The target is the large ribosomal subunit protein eL30 from Thermoprotei.

Target sequence: MSAVSTVEDLIREIVRSGKVVIGFRRSVKNAKIGKVKALIVAQKIPGEMLSEILYIAKIGDLPVIMFRGGSIDLGTLIGKPFPVSTIGVLDTGNVSIDKIREFASSQKG

Starting binder sequence: DEELSEEDREEADELAFEALMLYREDREDALEIIEKTLRRAKERGQGDFFRRAMRLIKKEDEEFYREILEFLDEEDREFFEEIMR

Folding the sequences together gives this model.
């Protein structure tokens, strides 16, 4: 079993071992063409963006990981010096999609 | 010639877009986020990245751009103007 026990650790491992696109429009574009396995969203992003993400996730049956920090904190978490509101996961790397869905379902664990 | 990779250009464009969207909902939060991003760009030598994002913001919303300049302290504004040159 992976040592992933928090949302932060989950996100770090996905970014370290997998493949992601960064940014709202890039995430949505890739999700619409079926390349996204999961979406990660920061707190307090613009409401129109959140609504679009949730709609696309519903249509595509995609797990959505809600990061509990703001966009600055999410950027810092993944090693970017700029705010990140949305991450589109293209390849989950060492993290199974089932594990991601467990976190997304709000069981937190 | 910009030294930004294609990935960095796309990420800068996304930063600009997201900042513009945030500005419409929460002006002060958008200004603070830009201020912090500028300081981090200075620390990491990523002026070209920030410049691209600010060019797009200026093009799309000149009022937001002017408010950014007014919000920044003198030292940050000097750096901002230097990288936009």
């Amino acid at each position: 079993m992976s040592a992933v026990s928090t949302v932060e650790d989950l996100i770090r491992e996905i970014v370290r071992s997998g493949k992601v696109v960064i940014g709202f429009r890039r995430s949505v574009k890739n999700a619409k063409i079926g390349k996204v396995k999961a979406l990660i969203v920061a707190q307090k992003i613009p409401g129109e963006m959140l609504s679009e993400i949730l709609y696309i996730a519903k249509i595509g049956d995609l797990p959505v990981i809600m990061f509990r920090g703001g966009s600055i904190d999410l950027g810092t978490l993944i090693g970017k010096p700029f705010p990140v509101s949305t991450i589109g996961v293209l390849d989950t790397g060492n993290v199974s999609i089932d594990k991601i869905r467990e976190f997304a379902s709000s069981q937190k664990g | 010639d910009e030294e930004l990779s294609e990935e960095d250009r796309e990420e800068a464009d996304e930063l600009a877009f997201e900042a513009l969207m945030l500005y419409r909902e929460d002006r002060e939060d958008a200004l603070e986020i830009i201020e912090k991003t500028l300081r981090r760009a200075k620390e990491r030598g990523q002026g070209d990245f920030f410049r691209r994002a600010m060019r797009l913001i200026k093009k799309e919303d000149e009022e937001f751009y002017r408010e950014i300049l007014e919000f920044l302290d003198e030292e940050d504004r000097e750096f901002f103007e230097e990288i936009m040159r």

All structures and outcomes here come from predictions, not from measured binding.

## Trial 1: position 18

Q: What does E18D, in the binder's first helix, do to the starting design?

A: The modelled interaction gets stronger, and this becomes the working design. Glu18 lay against target Phe24 and Met49 and hydrogen-bonded to Ser85 and the Phe24 backbone. The shorter Asp keeps only the Ser85 bond, and binder Asp13 loses its backbone hydrogen bond to target Arg25. These losses do not explain the gain.

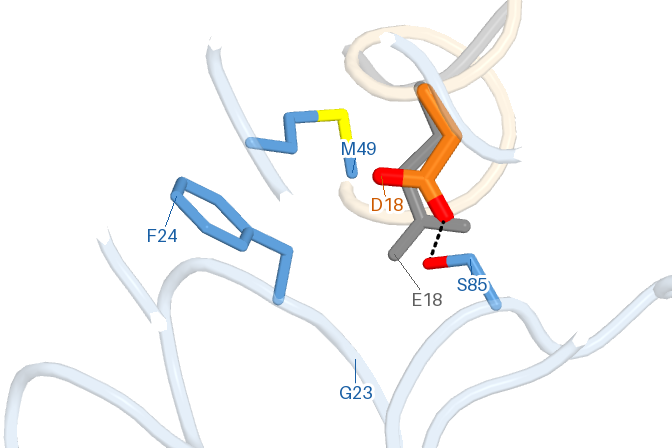
E18D near target Phe24, Met49 and Ser85, with the old side chain gray, the new one orange and target residues blue. Here and below, any dashes link polar atoms that lie close in one sampled model; the text follows the consensus of the predictions, so the two can differ.

## Trial 2: position 10

Q: How does E10R, also in the first helix, fare?

A: The variant is less likely to bind, by the model, so Glu10 stays. Its salt bridge with target Arg26 gives way to two positive side chains close together, which probably repel. Binder Glu11 also loses its salt bridge to Arg26.

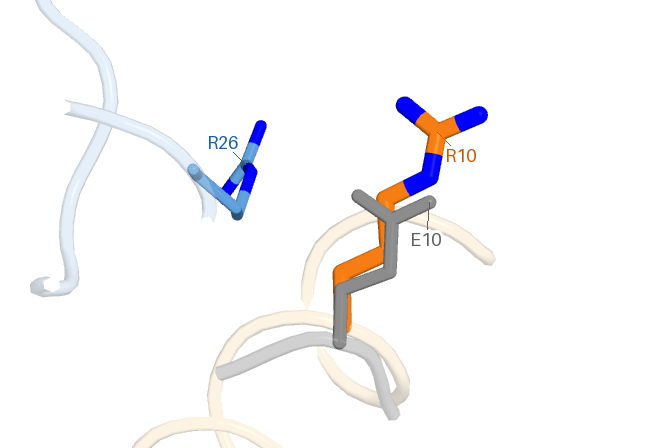
E10R beside target Arg26.

## Trial 3: positions 18 and 25

Q: What follows from shrinking two first-helix residues with D18S/E25A?

A: The modelled interaction gets much weaker, and both mutations are dropped. Asp18 hydrogen-bonded to target Ser85, while Glu25 rested on target Pro46 and bonded to the backbone of Gly47 and Glu48. Alanine cannot make those side-chain bonds, but the variant has no reliable placement, and neither mutation can be singled out.

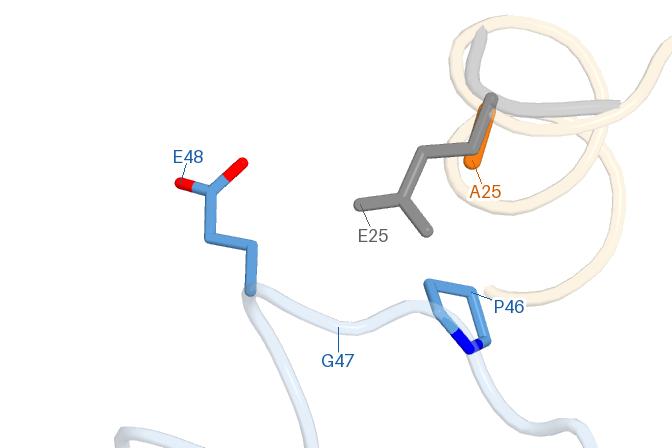
E25A overlaid on the earlier pose, near target Pro46, Gly47 and Glu48.

## Trial 4: positions 18 and 66

Q: What is the effect of D18L/R66E?

A: By the model, the binder is more likely to bind, and both mutations are kept. Leu18 trades the hydrogen bond to target Ser85 for packing against Pro46, Met49, Pro83 and Ser85, a largely nonpolar patch. Binder Phe17 also reaches target Met49, and binder Glu14 gains a bond to the backbone of target Arg26 while losing its salt bridge to Arg25. Position 66, in the fourth helix, makes no lasting contact either way, so leucine is the likelier cause, though it is not tested alone.

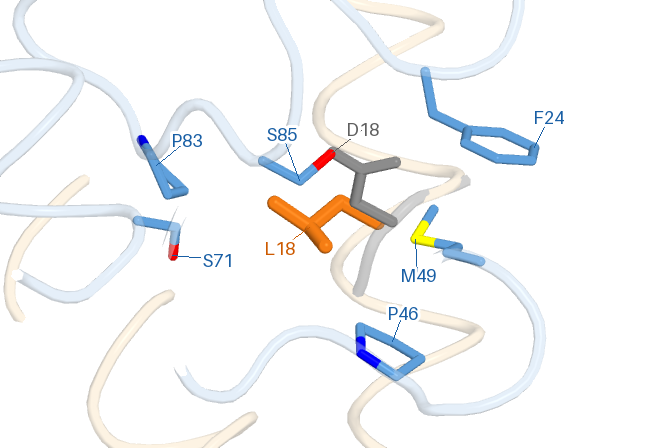
D18L among target Phe24, Pro46, Met49, Ser71, Pro83 and Ser85.

## Trial 5: positions 22 and 40

Q: How does the working design respond to L22Y/R40Y?

A: Its modelled interaction weakens, so neither tyrosine is kept. Tyr22 retains leucine's contact with target Pro46, adding Ile45 and a hydrogen bond to Ser71. In the second helix, Tyr40 still touches target Pro81 but lacks arginine's hydrogen bond to Thr76. Binder Leu18 loses target Pro46 and binder Arg44 loses Pro81, although binder Asp13 and Glu14 regain their links to target Arg25. The bulky rings may disturb neighbouring packing.

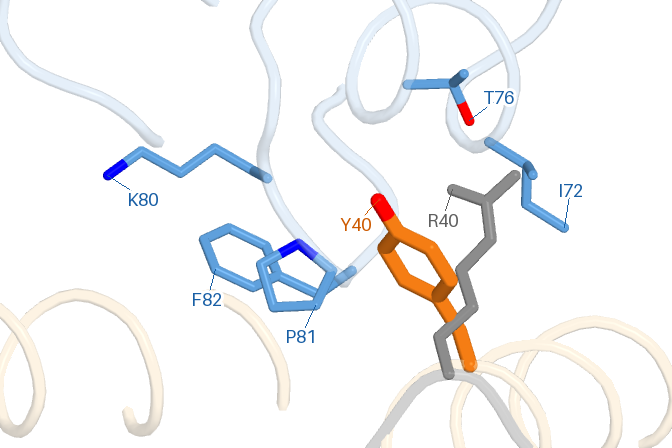
R40Y near target Thr76, Pro81 and Phe82.

## Trial 6: positions 10 and 14

Q: What happens when E10L/E14Q removes two negative charges from the first helix?

A: The design is far less likely to bind, by the model, and the pair is discarded. No dependable pose emerges. Previously, Glu10 formed a salt bridge with target Arg26, and Glu14 lay against target Gly23, Arg25 and Arg26, hydrogen-bonding to the backbone from Phe24 to Arg26. This trial alone cannot separate the mutations.

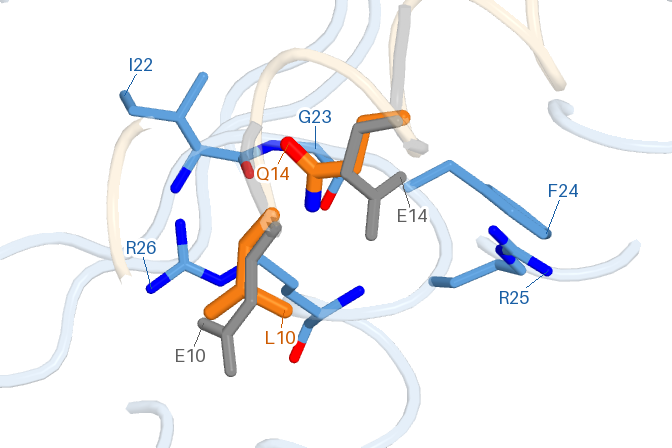
E10L/E14Q overlaid on the earlier pose, beside target Ile22 through Arg26.

## Trial 7: position 10

Q: And E10L on its own?

A: It strengthens the modelled interaction and joins the working design. Leu10 gives up the salt bridge but still leans on target Arg26, whose long hydrocarbon stem may suit it. This points to E14Q as the damaging mutation in trial 6. A carboxylate accepts hydrogen bonds from backbone NH groups at both oxygens, and glutamine's amide probably cannot match that.

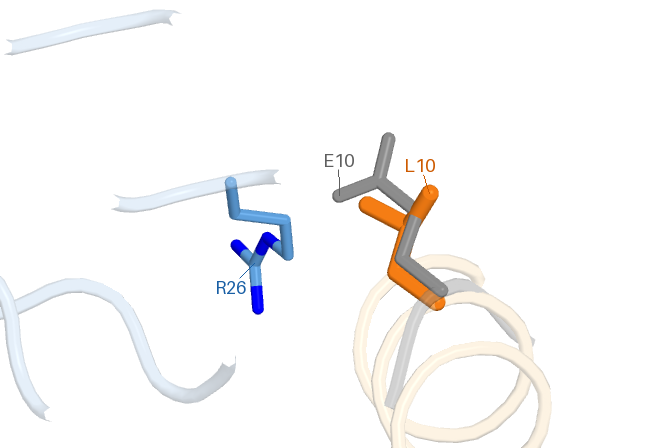
E10L beside target Arg26.

## Trial 8: position 24

Q: Does R24K, which preserves a positive charge in the first helix, matter?

A: Yes, the modelled interaction gets weaker, and Arg24 stays. Arginine formed a salt bridge with target Glu48, whereas lysine finds no stable partner, perhaps because it is shorter and lacks arginine's broad bonding group. Binder Glu14 also loses packing on target Arg26, and binder Leu18 on Pro46, while binder Gln46 gains contact with Pro81.

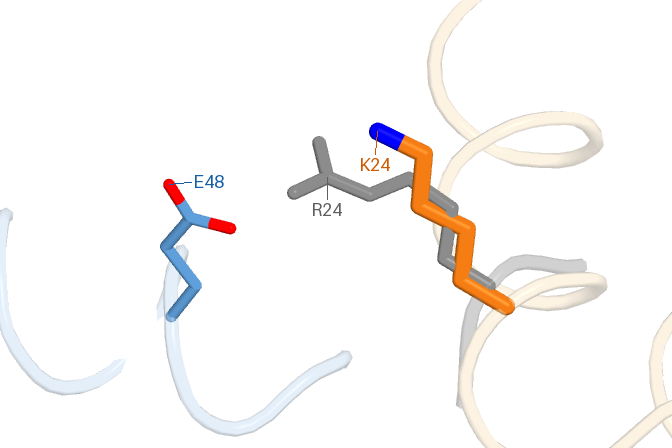
R24K near target Glu48.

## Trial 9: positions 7 and 11

Q: What comes of the charge reversals E7R/E11K in the first helix?

A: Binding becomes much less likely, by the model, so both glutamates remain. Glu7 paired with target Arg26, and Glu11 paired with target Lys80 while touching Ile22 and Phe82. The variant cannot be placed with confidence. Repulsion from these positive target residues is a plausible reason, though each mutation's share is unknown.

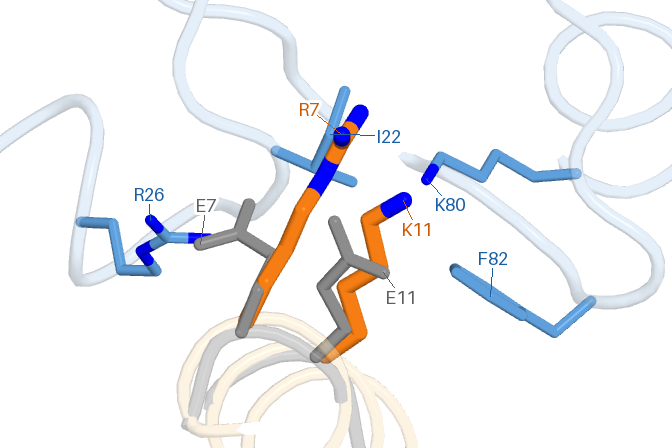
E7R/E11K overlaid on the earlier pose, near target Ile22, Arg26, Lys80 and Phe82.

## Trial 10: position 49

Q: How does F49L, in the third helix, turn out?

A: The modelled interaction is weaker, and Phe49 is retained. Both side chains touch target Phe82, but an aromatic ring may fit it better than the smaller leucine. Binder Glu11 also loses target Ile22. New contacts from binder Arg44 to the target's Gly79 backbone and from binder Gln46 to Pro81 apparently do not compensate.

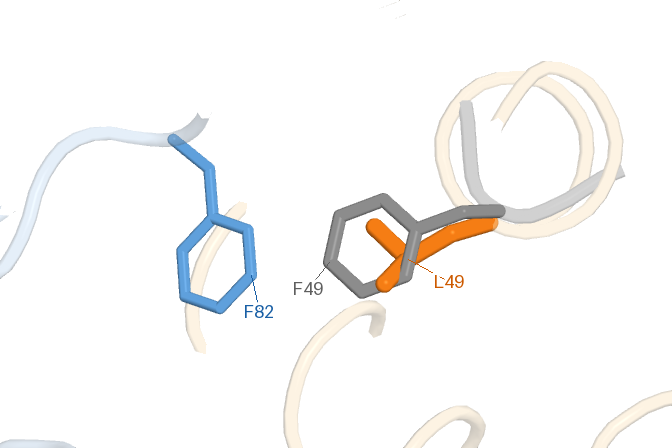
F49L beside target Phe82.

## Trial 11: positions 18 and 37

Q: What does L18H/T37W do?

A: It sharply weakens the modelled interaction and is set aside. Leu18 occupied the patch around target Met49 and Pro83, and Thr37, in the second helix, sat against target Phe82 and Pro83. With no trustworthy pose for the variant, one can only suspect that the polar histidine ring, the much larger tryptophan, or both fit poorly.

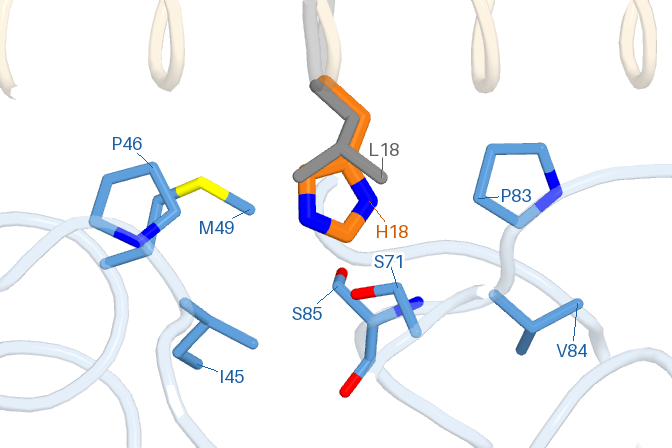
L18H overlaid on the earlier pose, near target Pro46, Met49, Pro83 and Ser85.

## Trial 12: positions 18 and 25

Q: What is the result of L18D/E25D?

A: This variant is less likely to bind, by the model, leaving the working design unchanged. Asp18 replaces leucine's broad packing with a hydrogen bond to target Ser85. Asp25 only grazes target Pro46 and loses glutamate's bond to the Gly47 backbone. Either loss could matter, despite binder Glu14 regaining its salt bridge to target Arg25 and binder Gln46 meeting Pro81.

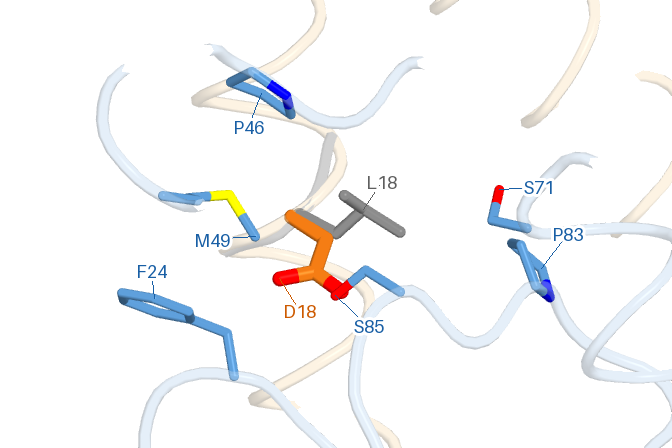
L18D among target Phe24, Pro46, Met49, Pro83 and Ser85.

## Trial 13: positions 17 and 46

Q: How does F17Y/Q46M compare with the working design?

A: The modelled interaction gets stronger, and both mutations are carried forward. In the working design, Phe17 touched only target Arg25; Tyr17 also covers Phe24 and Met49. In a binder loop, Gln46 just brushed target Pro81, while the nonpolar Met46 settles against it. Either improvement in packing could contribute.

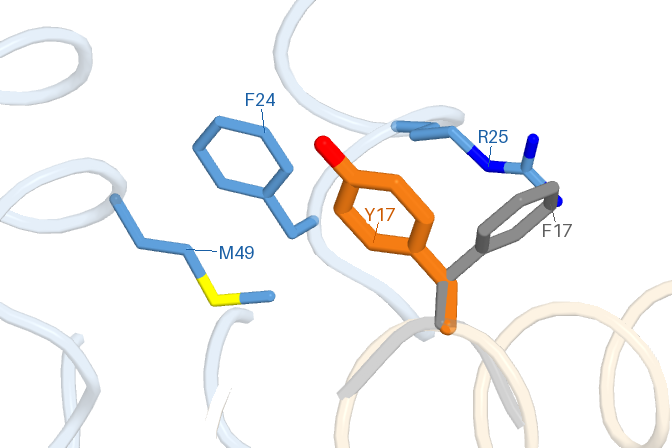
F17Y beside target Phe24, Arg25 and Met49.

## Trial 14: positions 10 and 17

Q: What if L10E/Y17F restores two starting residues?

A: The modelled interaction weakens, so Leu10 and Tyr17 stay. Glu10 recovers its salt bridge with target Arg26, and Phe17 touches target Phe24, Arg25 and Met49 just as tyrosine did. The contacts do not explain the decline. It agrees with trial 7's preference for leucine and leaves the value of tyrosine's hydroxyl unsettled.

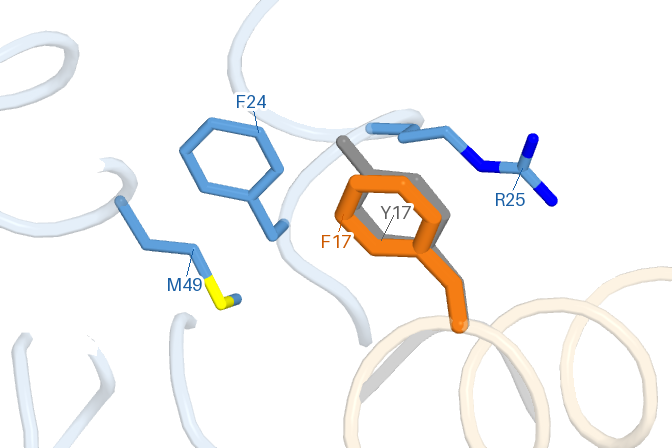
Y17F beside target Phe24, Arg25 and Met49.

## Trial 15: position 15

Q: What does L15V change in the first helix?

A: The binder becomes more likely to bind, by the model, and Val15 enters the working design. Leucine touched target Pro83; valine touches both Phe82 and Pro83, and binder Lys36 gains contact with target Ile72. The compact side chain may let the surfaces fit more snugly.

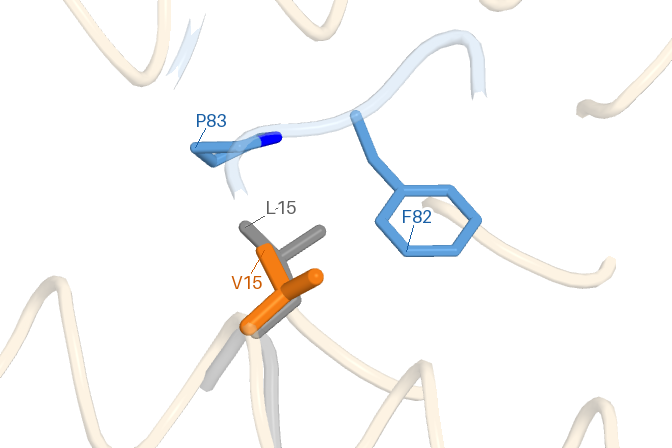
L15V beside target Phe82 and Pro83.

## Trial 16: position 22

Q: What is the effect of L22M?

A: The modelled interaction stays about the same, and Leu22 remains. Both nonpolar side chains rest on target Pro46, so they seem to do the same job. Binder Ile33 picks up target Ile72 without clear benefit.

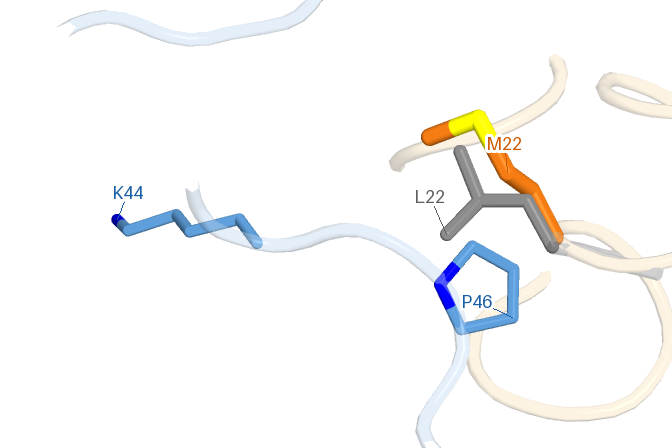
L22M near target Lys44 and Pro46.

## Trial 17: positions 29 and 36

Q: How does D29Y/K36I, in the second helix, fare?

A: By the model, it is about as likely to bind, and it is not adopted. Tyr29 lies against target Lys44, which aspartate scarcely reached. Ile36 touches target Ile72 as lysine did, and binder Ile33 joins it there. The extra packing brings no evident gain.

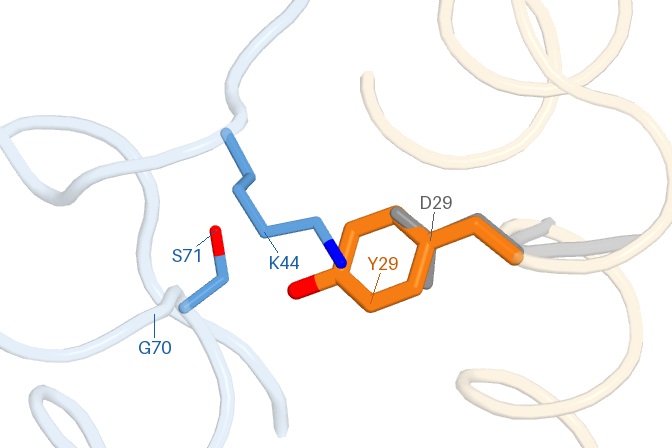
D29Y near target Lys44, Gly70 and Ser71.

## The resulting design

The best design overall comes from trial 15 and carries E10L/L15V/F17Y/E18L/Q46M/R66E. By the model, it is far more likely to bind than the starting design, and its interface is predicted with confidence.

Final binder sequence: DEELSEEDRLEADEVAYLALMLYREDREDALEIIEKTLRRAKERGMGDFFRRAMRLIKKEDEEFYEEILEFLDEEDREFFEEIMR

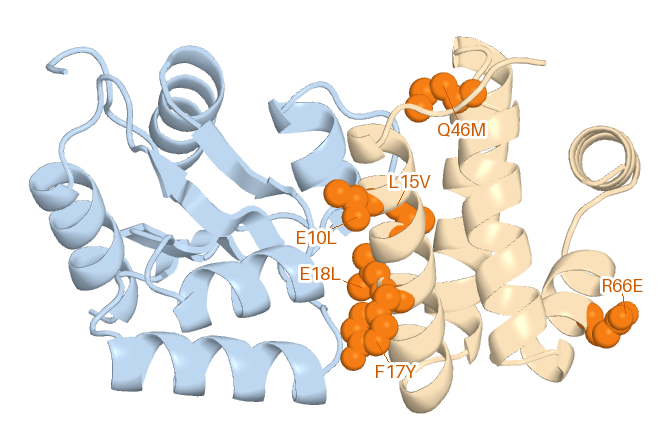
The final complex, with the target pale blue, the binder pale orange and side chains that differ from the start as orange spheres.

## What this target wants

The predictions favor a first helix that combines acidic anchors with nonpolar packing. Binder Glu14 grips the target backbone from Phe24 to Arg26, Glu7 and Glu11 pair with target Arg26 and Lys80, and Glu25 reaches the Gly47 backbone. Binder position 24 does better with arginine than lysine, and position 10 with leucine than either charge tried.

On the target's nonpolar surface, the favored binder has Leu18 against Pro46, Met49 and Pro83, an aromatic residue at 17 over Phe24 and Arg25, and leucine or methionine at 22 on Pro46. Compact Val15 and aromatic Phe49 suit target Phe82. Binder Thr37 beside Phe82, and Arg40 and Met46 at Pro81, complete the interface, though these were changed only in pairs.

The predictions argue against positive charges facing target Arg26 and Lys80, and against glutamine at binder position 14. More tentatively, since the evidence comes from paired mutations, they disfavor shortening binder Glu25, polar residues at 18, and bulky rings at 22, 37 or 40.